# A nanobody against a thioredoxin-like domain

The surface this nanobody covers combines a loop region, carrying both charged and hydrophobic side chains, with a helical face of tyrosines and an isoleucine. It belongs to a thioredoxin-like fold domain-containing protein from Arcobacteraceae. All structures and binding outcomes here are computed from modelled interfaces, and none is measured.

Target sequence: MNDIKSNNNLKALLTNEYQVKIIDTMQNDVPSFLPFEGTVPAIFITNNDRFIGDSLKGYIPSNELMRYLIDIKKYLNENDKRTYYVF

Starting nanobody: EVQLVESGGGLVQAGGSLGLSCSASGLTFGPFSMGWYRQAPGKQREFVARITRLGYTNYADTVKGRFTISRDNAKNTVYLQMNSLKPEDTAVYYCSSTDLFNERYWGQGTLVTVSS

Predicted starting complex, target first:
Amino acid sequence: MNDIKSNNNLKALLTNEYQVKIIDTMQNDVPSFLPFEGTVPAIFITNNDRFIGDSLKGYIPSNELMRYLIDIKKYLNENDKRTYYVF
Amino acid sequence: EVQLVESGGGLVQAGGSLGLSCSASGLTFGPFSMGWYRQAPGKQREFVARITRLGYTNYADTVKGRFTISRDNAKNTVYLQMNSLKPEDTAVYYCSSTDLFNERYWGQGTLVTVSS
Repeated sequence: MNDIKSNNNLKALLTNEYQVKIIDTMQNDVPSFLPFEGTVPAIFITNNDRFIGDSLKGYIPSNELMRYLIDIKKYLNENDKRTYYVF
Repeated sequence: EVQLVESGGGLVQAGGSLGLSCSASGLTFGPFSMGWYRQAPGKQREFVARITRLGYTNYADTVKGRFTISRDNAKNTVYLQMNSLKPEDTAVYYCSSTDLFNERYWGQGTLVTVSS
């Protein structure tokens, strides 16, 4: 599977399974529950407005990120609110 | 019960090298972030290095270029390779790990003494 297909699959996963929030720190307040340290790009996942897992920083191939998102979803309740923050 | 077990501490001469390891058990979803902190006598515990489940690393400025963190996810084990050791690196080194919900757990610590 090439990176273009993996990128489309990642986009579909995010659209279907996560609430996606894109944060520009010049324009938006940083939510206080996120451990943002000022370095971009950065990705954080929350479950019911709590930061979970790792702070994801730097370039991550689309298929590795998709696998991570699928894996953490397995440990969460289906009806929980999942939010994907990208800075 | 969550357990983090460090090994590899000891006495080493300045300029020398030492490797630490830490095995995690009892974390229901396995360890997420793993890392090392250290505490010198009379000082507060300070961050040394951290590695995420996907392998992203972060280091304290005082150890960059000398220390290397790595992990083996199949063994739930984190390693710290310490090179070019200085007397100021003398401390008790503590392994740390988080679970999926960012609860932090600590090992018992292993003493590293760097003699001049």

Numbering runs sequentially along each chain and follows no antibody scheme. The nanobody's binding loops are CDR1, CDR2 and CDR3. Each variant is built from and compared with the template, meaning the best design so far.

## Contacts across the three binding loops

For the Ser33Asn + Asn102Leu variant, which way does predicted binding move? Sharply downward. In the template, the backbone of CDR1's Ser33 hydrogen-bonds to target Asp54, while CDR3's Asn102 rests against target Phe51 and bonds to its backbone. Leucine cannot make that side-chain bond, and asparagine may crowd position 33. The variant has no reliable modelled pose, however, and either substitution could be responsible.

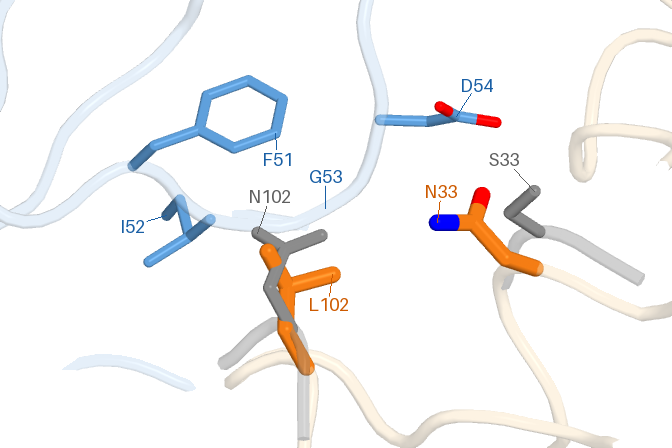
Ser33Asn and Asn102Leu near target Phe51, Ile52, Gly53 and Asp54, with old side chains in gray, new ones in orange and target residues in blue. Here and below, any dashes link polar atoms that lie close in one sampled model; the discussion ignores those that don't recur across predictions.

Is Thr52Asn + Leu100Tyr predicted to be a stronger binder? No, a weaker one. The template's Thr52, in CDR2, touches target Asp54. Its Leu100, in CDR3, sits against target Ile52, Ile72 and Tyr75 and makes a backbone-to-backbone hydrogen bond with target Gly53. Tyrosine may be too bulky for that hydrophobic spot, but the variant's placement is uncertain and the two effects cannot be separated.

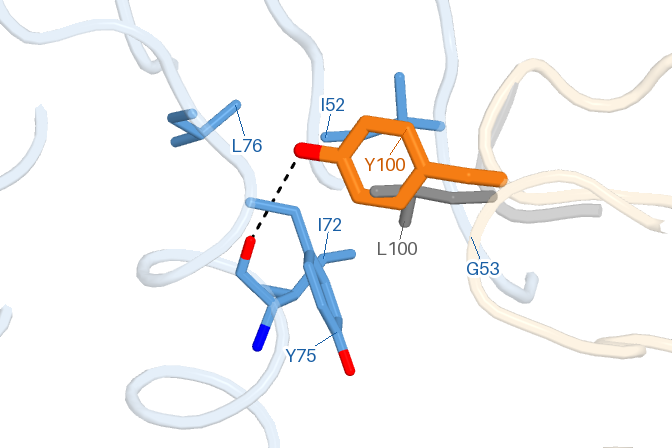
Leu100Tyr among target Ile52, Gly53, Ile72, Tyr75 and Leu76.

What is the predicted binding outcome of Phe101Ser? A large reduction. The template's CDR3 ring lies against target Ile52 and Leu76. The variant finds no convincing pose, plausibly because small, polar serine cannot cover those hydrophobic side chains.

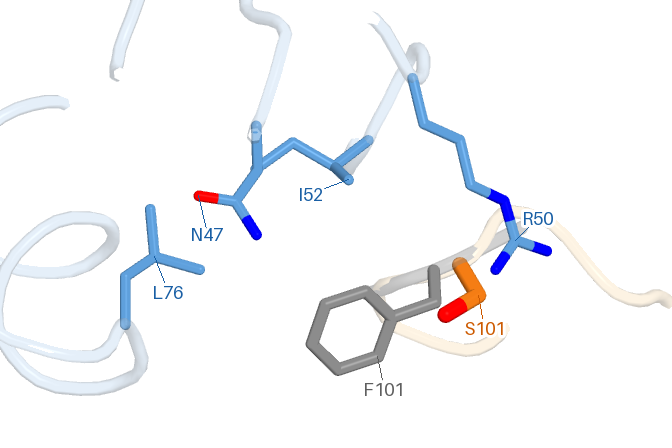
Phe101Ser beside target Asn47, Arg50, Ile52 and Leu76.

Is Leu54His + Asn102Met good or bad news for binding? Bad news: predicted binding suffers greatly. Binder Leu54, in CDR2, nestles against target Ile60 and Tyr68, where histidine would be more polar. Methionine at 102 cannot reproduce asparagine's bond to the target Phe51 backbone. With no dependable pose, both explanations remain tentative.

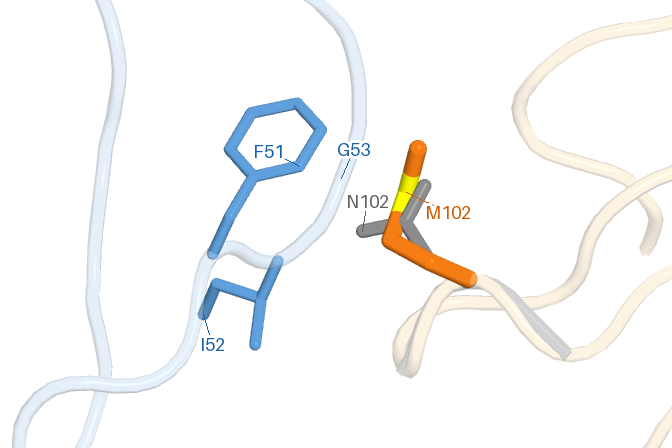
Asn102Met near target Phe51, Ile52 and Gly53, with the variant laid onto the earlier design's pose.

For Ser33Ala + Leu54Trp + Leu100Val, which way does predicted binding go? Steeply down. Alanine removes a hydroxyl near target Asp54, tryptophan adds bulk by target Ile60 and Tyr68, and valine shortens the side chain facing target Ile52, Ile72 and Tyr75. All three are hydrophobic, so fit may matter as much as greasiness, though the model cannot settle on a pose that would show this.

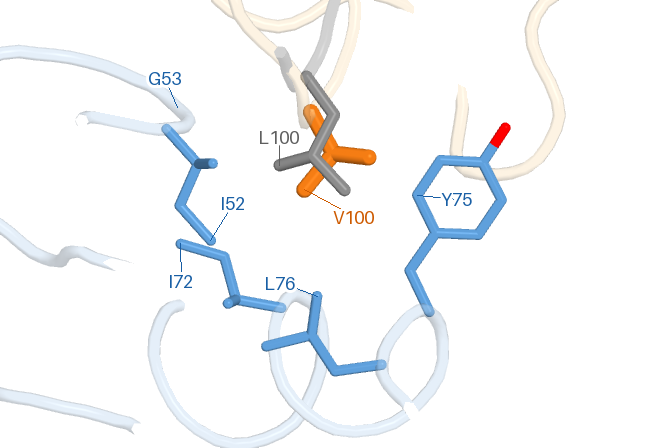
Leu100Val among target Ile52, Gly53, Ile72, Tyr75 and Leu76.

Is Phe29Ile + Tyr56Trp expected to bind more strongly? No, far more weakly. In the template, CDR1's Phe29 touches target Tyr75, and CDR2's Tyr56 lies along target Lys57. Aromatic rings pack well on a lysine's carbon chain, but tryptophan may be the wrong shape here. The pose is again unresolved, and neither substitution is isolated. The starting design remains the template.

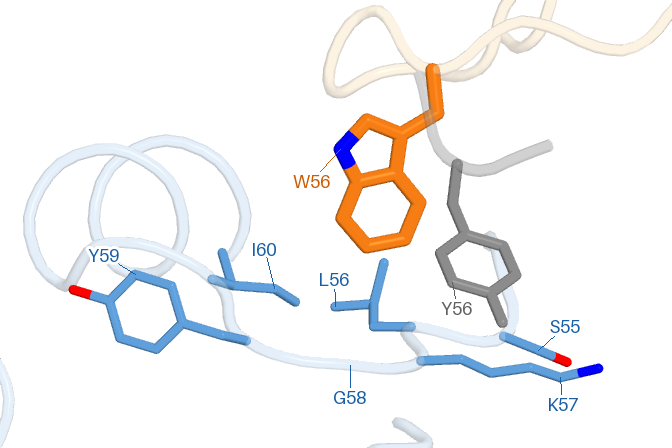
Tyr56Trp beside the target stretch from Ser55 to Ile60, including Lys57.

## CDR1 and CDR3 around the target helix and loop

What does Phe29Asn do to predicted binding? It improves it. Asparagine touches target Tyr75 just as phenylalanine does, so the contacts do not explain the gain. Perhaps a smaller, polar side chain is more comfortable at this edge of the interface. This variant becomes the template.

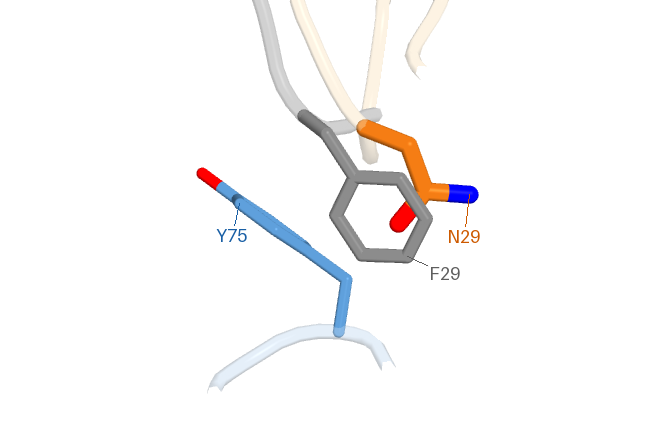
Phe29Asn next to target Tyr75.

Is Glu103Tyr good or bad news for binding? Neutral news: the prediction stays about level. CDR3's Glu103 forms a salt bridge with target Arg50, whereas tyrosine makes no lasting contact. The bridge appears dispensable, as charge pairs exposed to water often are. The template keeps Glu103.

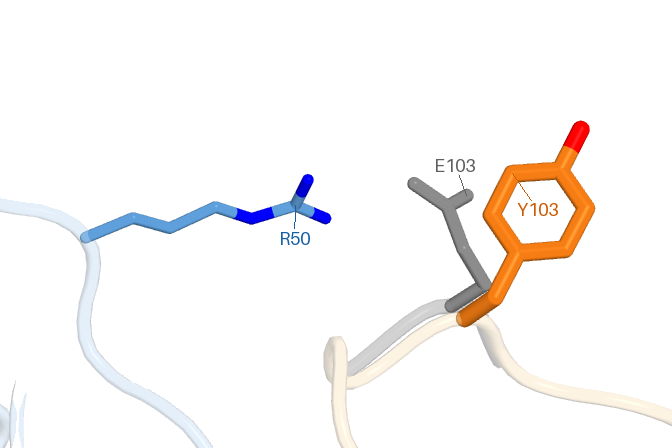
Glu103Tyr next to target Arg50.

For Phe32Gln, in which direction does predicted binding shift? Far downward. CDR1's Phe32 spans target Gly53 and Asp54 in the loop and Tyr68 and Ile72 in the helix. Glutamine keeps only the loop contacts. Binder Leu54 also loses target Tyr68, and binder Leu100 loses target Leu76. New contacts, from binder Asn29 to target Asp71 and from binder Leu54 to target Leu56, do not compensate. The ring probably ties the two target surfaces into one hydrophobic patch.

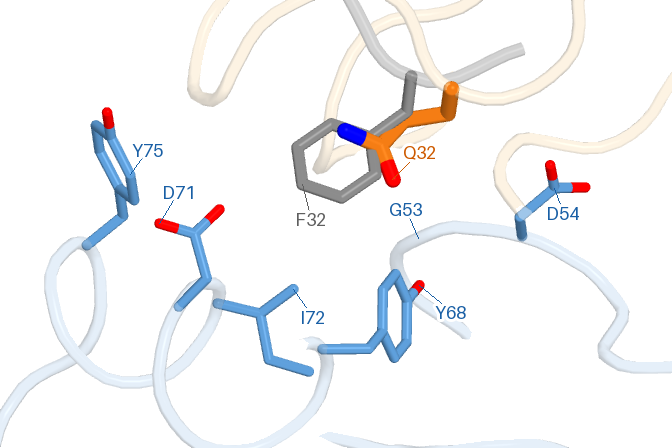
Phe32Gln among target Gly53, Asp54, Tyr68, Asp71, Ile72 and Tyr75.

Is Asn29Lys + Phe101Tyr predicted to be a stronger binder? Yes, stronger. Lys29 keeps the contact with target Tyr75 and adds a hydrogen bond to its backbone. Tyr101 retains the contact with target Ile52 and its own backbone bond to target Arg50, and it now lies against Arg50 in place of target Leu76. Tyrosine suits such a boundary between hydrophobic and charged groups, although either substitution may supply the gain. It comes despite binder Leu100 losing target Leu76 and binder Asn102 losing its bond to target Phe51. Both substitutions enter the template.

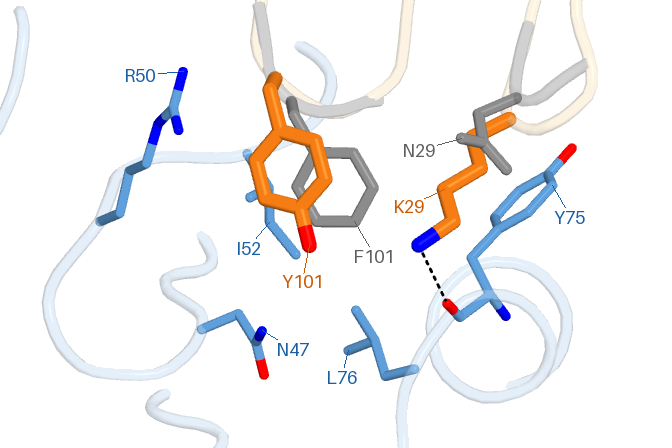
Asn29Lys and Phe101Tyr with target Asn47, Arg50, Ile52, Tyr75 and Leu76.

What is the predicted outcome of Tyr101Lys? A large reduction in binding. No trustworthy pose emerges. Lysine removes the ring lying against target Arg50 and Ile52 and puts a positive charge near the arginine. Together with the serine result, this suggests that position 101 needs an aromatic surface.

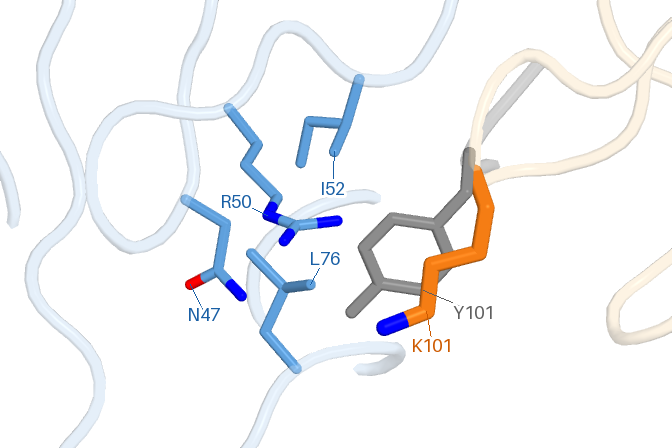
Tyr101Lys beside target Asn47, Arg50, Ile52 and Leu76.

Is Pro31Ile + Asn58Asp + Leu100Ile good or bad news for binding? Good news: predicted binding rises. Positions 31 in CDR1 and 58 in CDR2 make no steady target contact before or after. Ile100 keeps the backbone bond to target Gly53 and touches target Ile72 and Leu76 as well as Ile52 and Tyr75, the pair that leucine reaches in this template. Meanwhile, binder Lys29 loses its bond and close packing with target Tyr75, and binder Arg53 loses a bond to the same residue. A better fit at 100 is plausible, but indirect effects of the other substitutions cannot be excluded. All three are carried forward.

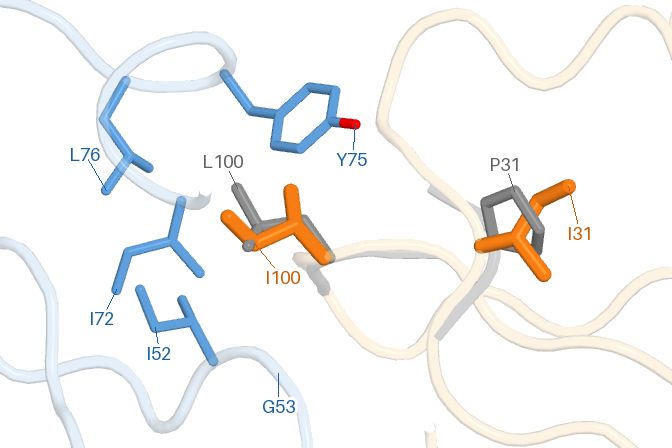
Leu100Ile and Pro31Ile, shown with target Ile52, Gly53, Ile72, Tyr75 and Leu76.

For Gly30Ser, which way does predicted binding move? Sharply downward. Either residue only grazes target Tyr75, and the differences appear elsewhere. Binder Phe32 and Ser33 lose their contacts with target Asp54, and binder Tyr56 leaves target Lys57, although binder Arg53 regains its bond to target Tyr75. Glycine may permit a CDR1 backbone shape that positions its neighbours.

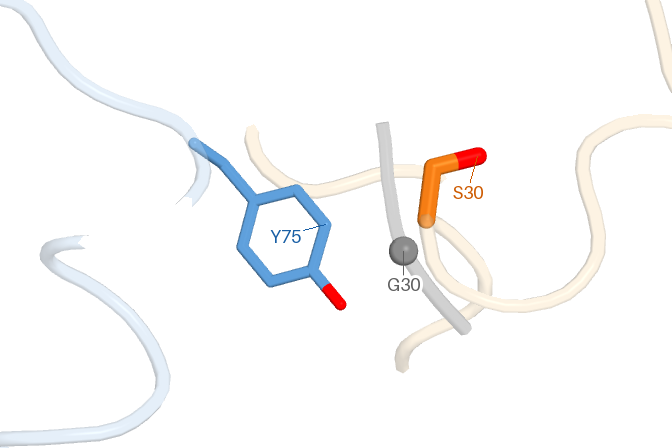
Gly30Ser next to target Tyr75.

## CDR2 and the neighbouring loops

Is Leu54Tyr + Tyr56Asp expected to be a stronger binder? No, a much weaker one. Binder Tyr54 keeps target Ile60 but trades target Tyr68 for Leu56. Binder Asp56 hardly reaches target Lys57, despite the opposite charge, and binder Ser33 loses its bond to target Asp54. A possible charge attraction seems a poor replacement for ring packing, though the change at 54 may contribute.

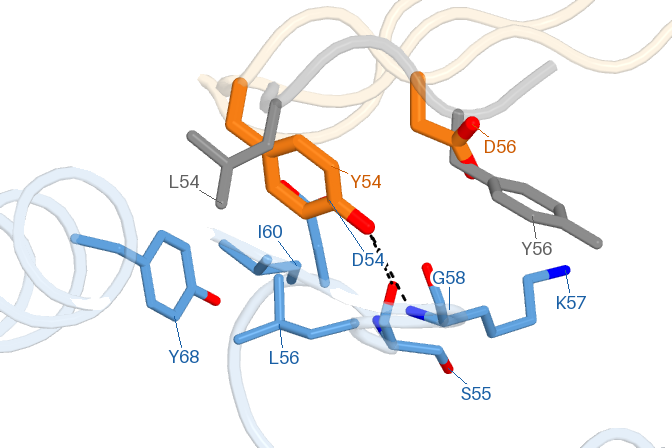
Leu54Tyr and Tyr56Asp near target Asp54, Leu56, Lys57, Ile60 and Tyr68.

What is the predicted binding outcome of Thr28Ser + Gly30Met + Leu54Pro? A large reduction. In CDR1, Ser28 loses threonine's faint contact with target Tyr75, while Met30 packs against target Asp71 and Tyr75. Binder Phe32 and Ile100 both lose that tyrosine, perhaps displaced by methionine. In CDR2, Pro54 keeps target Tyr68 but exchanges target Ile60 for Leu56. Losing the glycine could again matter, but no single cause is isolated.

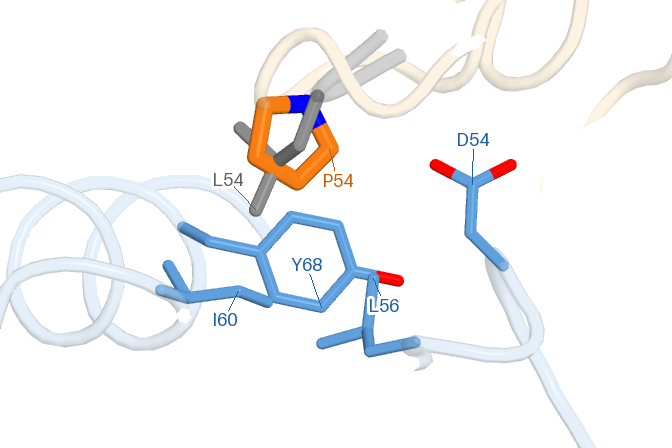
Leu54Pro among target Asp54, Leu56, Ile60 and Tyr68.

Is Leu54Glu + Tyr56Asn + Ile100Trp good or bad news for binding? Bad news: predicted binding falls a long way. Binder Glu54 keeps target Tyr68 but loses Ile60, and binder Asn56 no longer holds target Lys57. Trp100 retains the backbone bond to target Gly53 and contacts with target Ile72 and Tyr75, but shifts from Ile52 and Leu76 toward Gly53 and Tyr68. It may crowd binder Phe32, which loses target Ile72 and Tyr75. The bond from binder Ser33 to target Asp54 also goes. New contacts from binder Lys29 to target Leu76 and from binder Tyr101 to target Asn47 do not offset these combined changes.

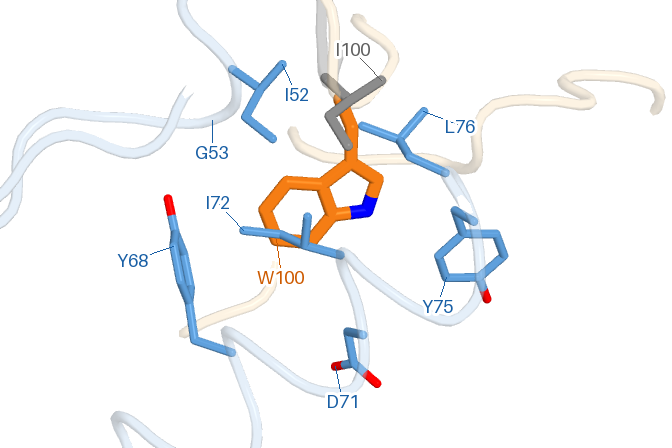
Ile100Trp among target Ile52, Gly53, Tyr68, Ile72, Tyr75 and Leu76.

For Lys29Ala, which way does predicted binding go? Neither way to any meaningful degree. Both residues merely brush target Tyr75. Binder Tyr101 gains a bond to that tyrosine's backbone and loses target Ile52. The lysine seems to contribute little in this template, which stays unchanged.

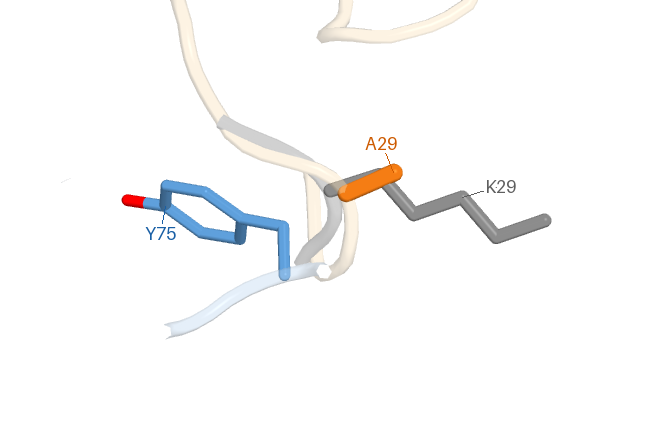
Lys29Ala next to target Tyr75.

## The assembled interface

The best design overall carries Phe29Lys + Pro31Ile + Asn58Asp + Leu100Ile + Phe101Tyr. It is predicted to bind far better than the starting nanobody, with moderate confidence in the modelled interface.

Final nanobody: EVQLVESGGGLVQAGGSLGLSCSASGLTKGIFSMGWYRQAPGKQREFVARITRLGYTDYADTVKGRFTISRDNAKNTVYLQMNSLKPEDTAVYYCSSTDIYNERYWGQGTLVTVSS

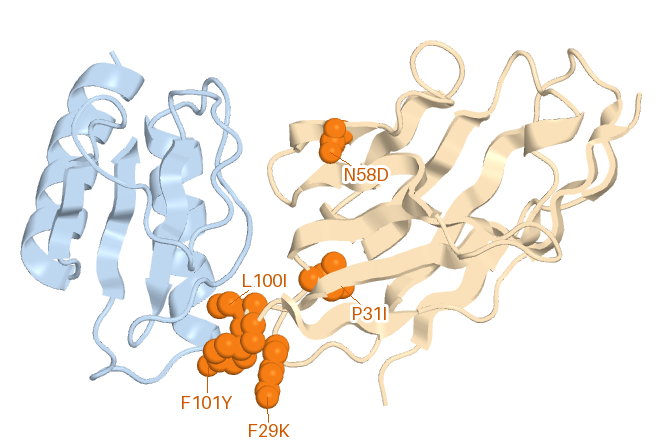
The whole final complex, with the target in pale blue, the binder in pale orange and side chains that differ from the start as orange spheres.

## What this target wants from a binder

The predictions favor a well-fitted hydrophobic centre. Binder Phe32 bridges the target's loop and helix, and an aromatic residue at 101 covers target Ile52, with tyrosine also lying against target Arg50. At 100 they favor a medium-sized aliphatic side chain, with isoleucine reaching target Ile52, Ile72, Tyr75 and Leu76 in the best design.

Around that centre, they favor keeping Gly30 and the backbone bonds from binder Ser33 and Arg53 to target Asp54 and from binder Ile100 to target Gly53. Binder Leu54 against target Ile60 and Tyr68, Tyr56 against target Lys57 and Asn102 against target Phe51 also look worth keeping, although they are only ever replaced in combinations.

Position 29 appears to need no large ring, and the salt bridge from binder Glu103 seems optional. The predictions argue against replacing the rings at 32 or 101 with flexible or small polar side chains, against adding a side chain at 30 and, less certainly, against bulky aromatics at 54 or 100.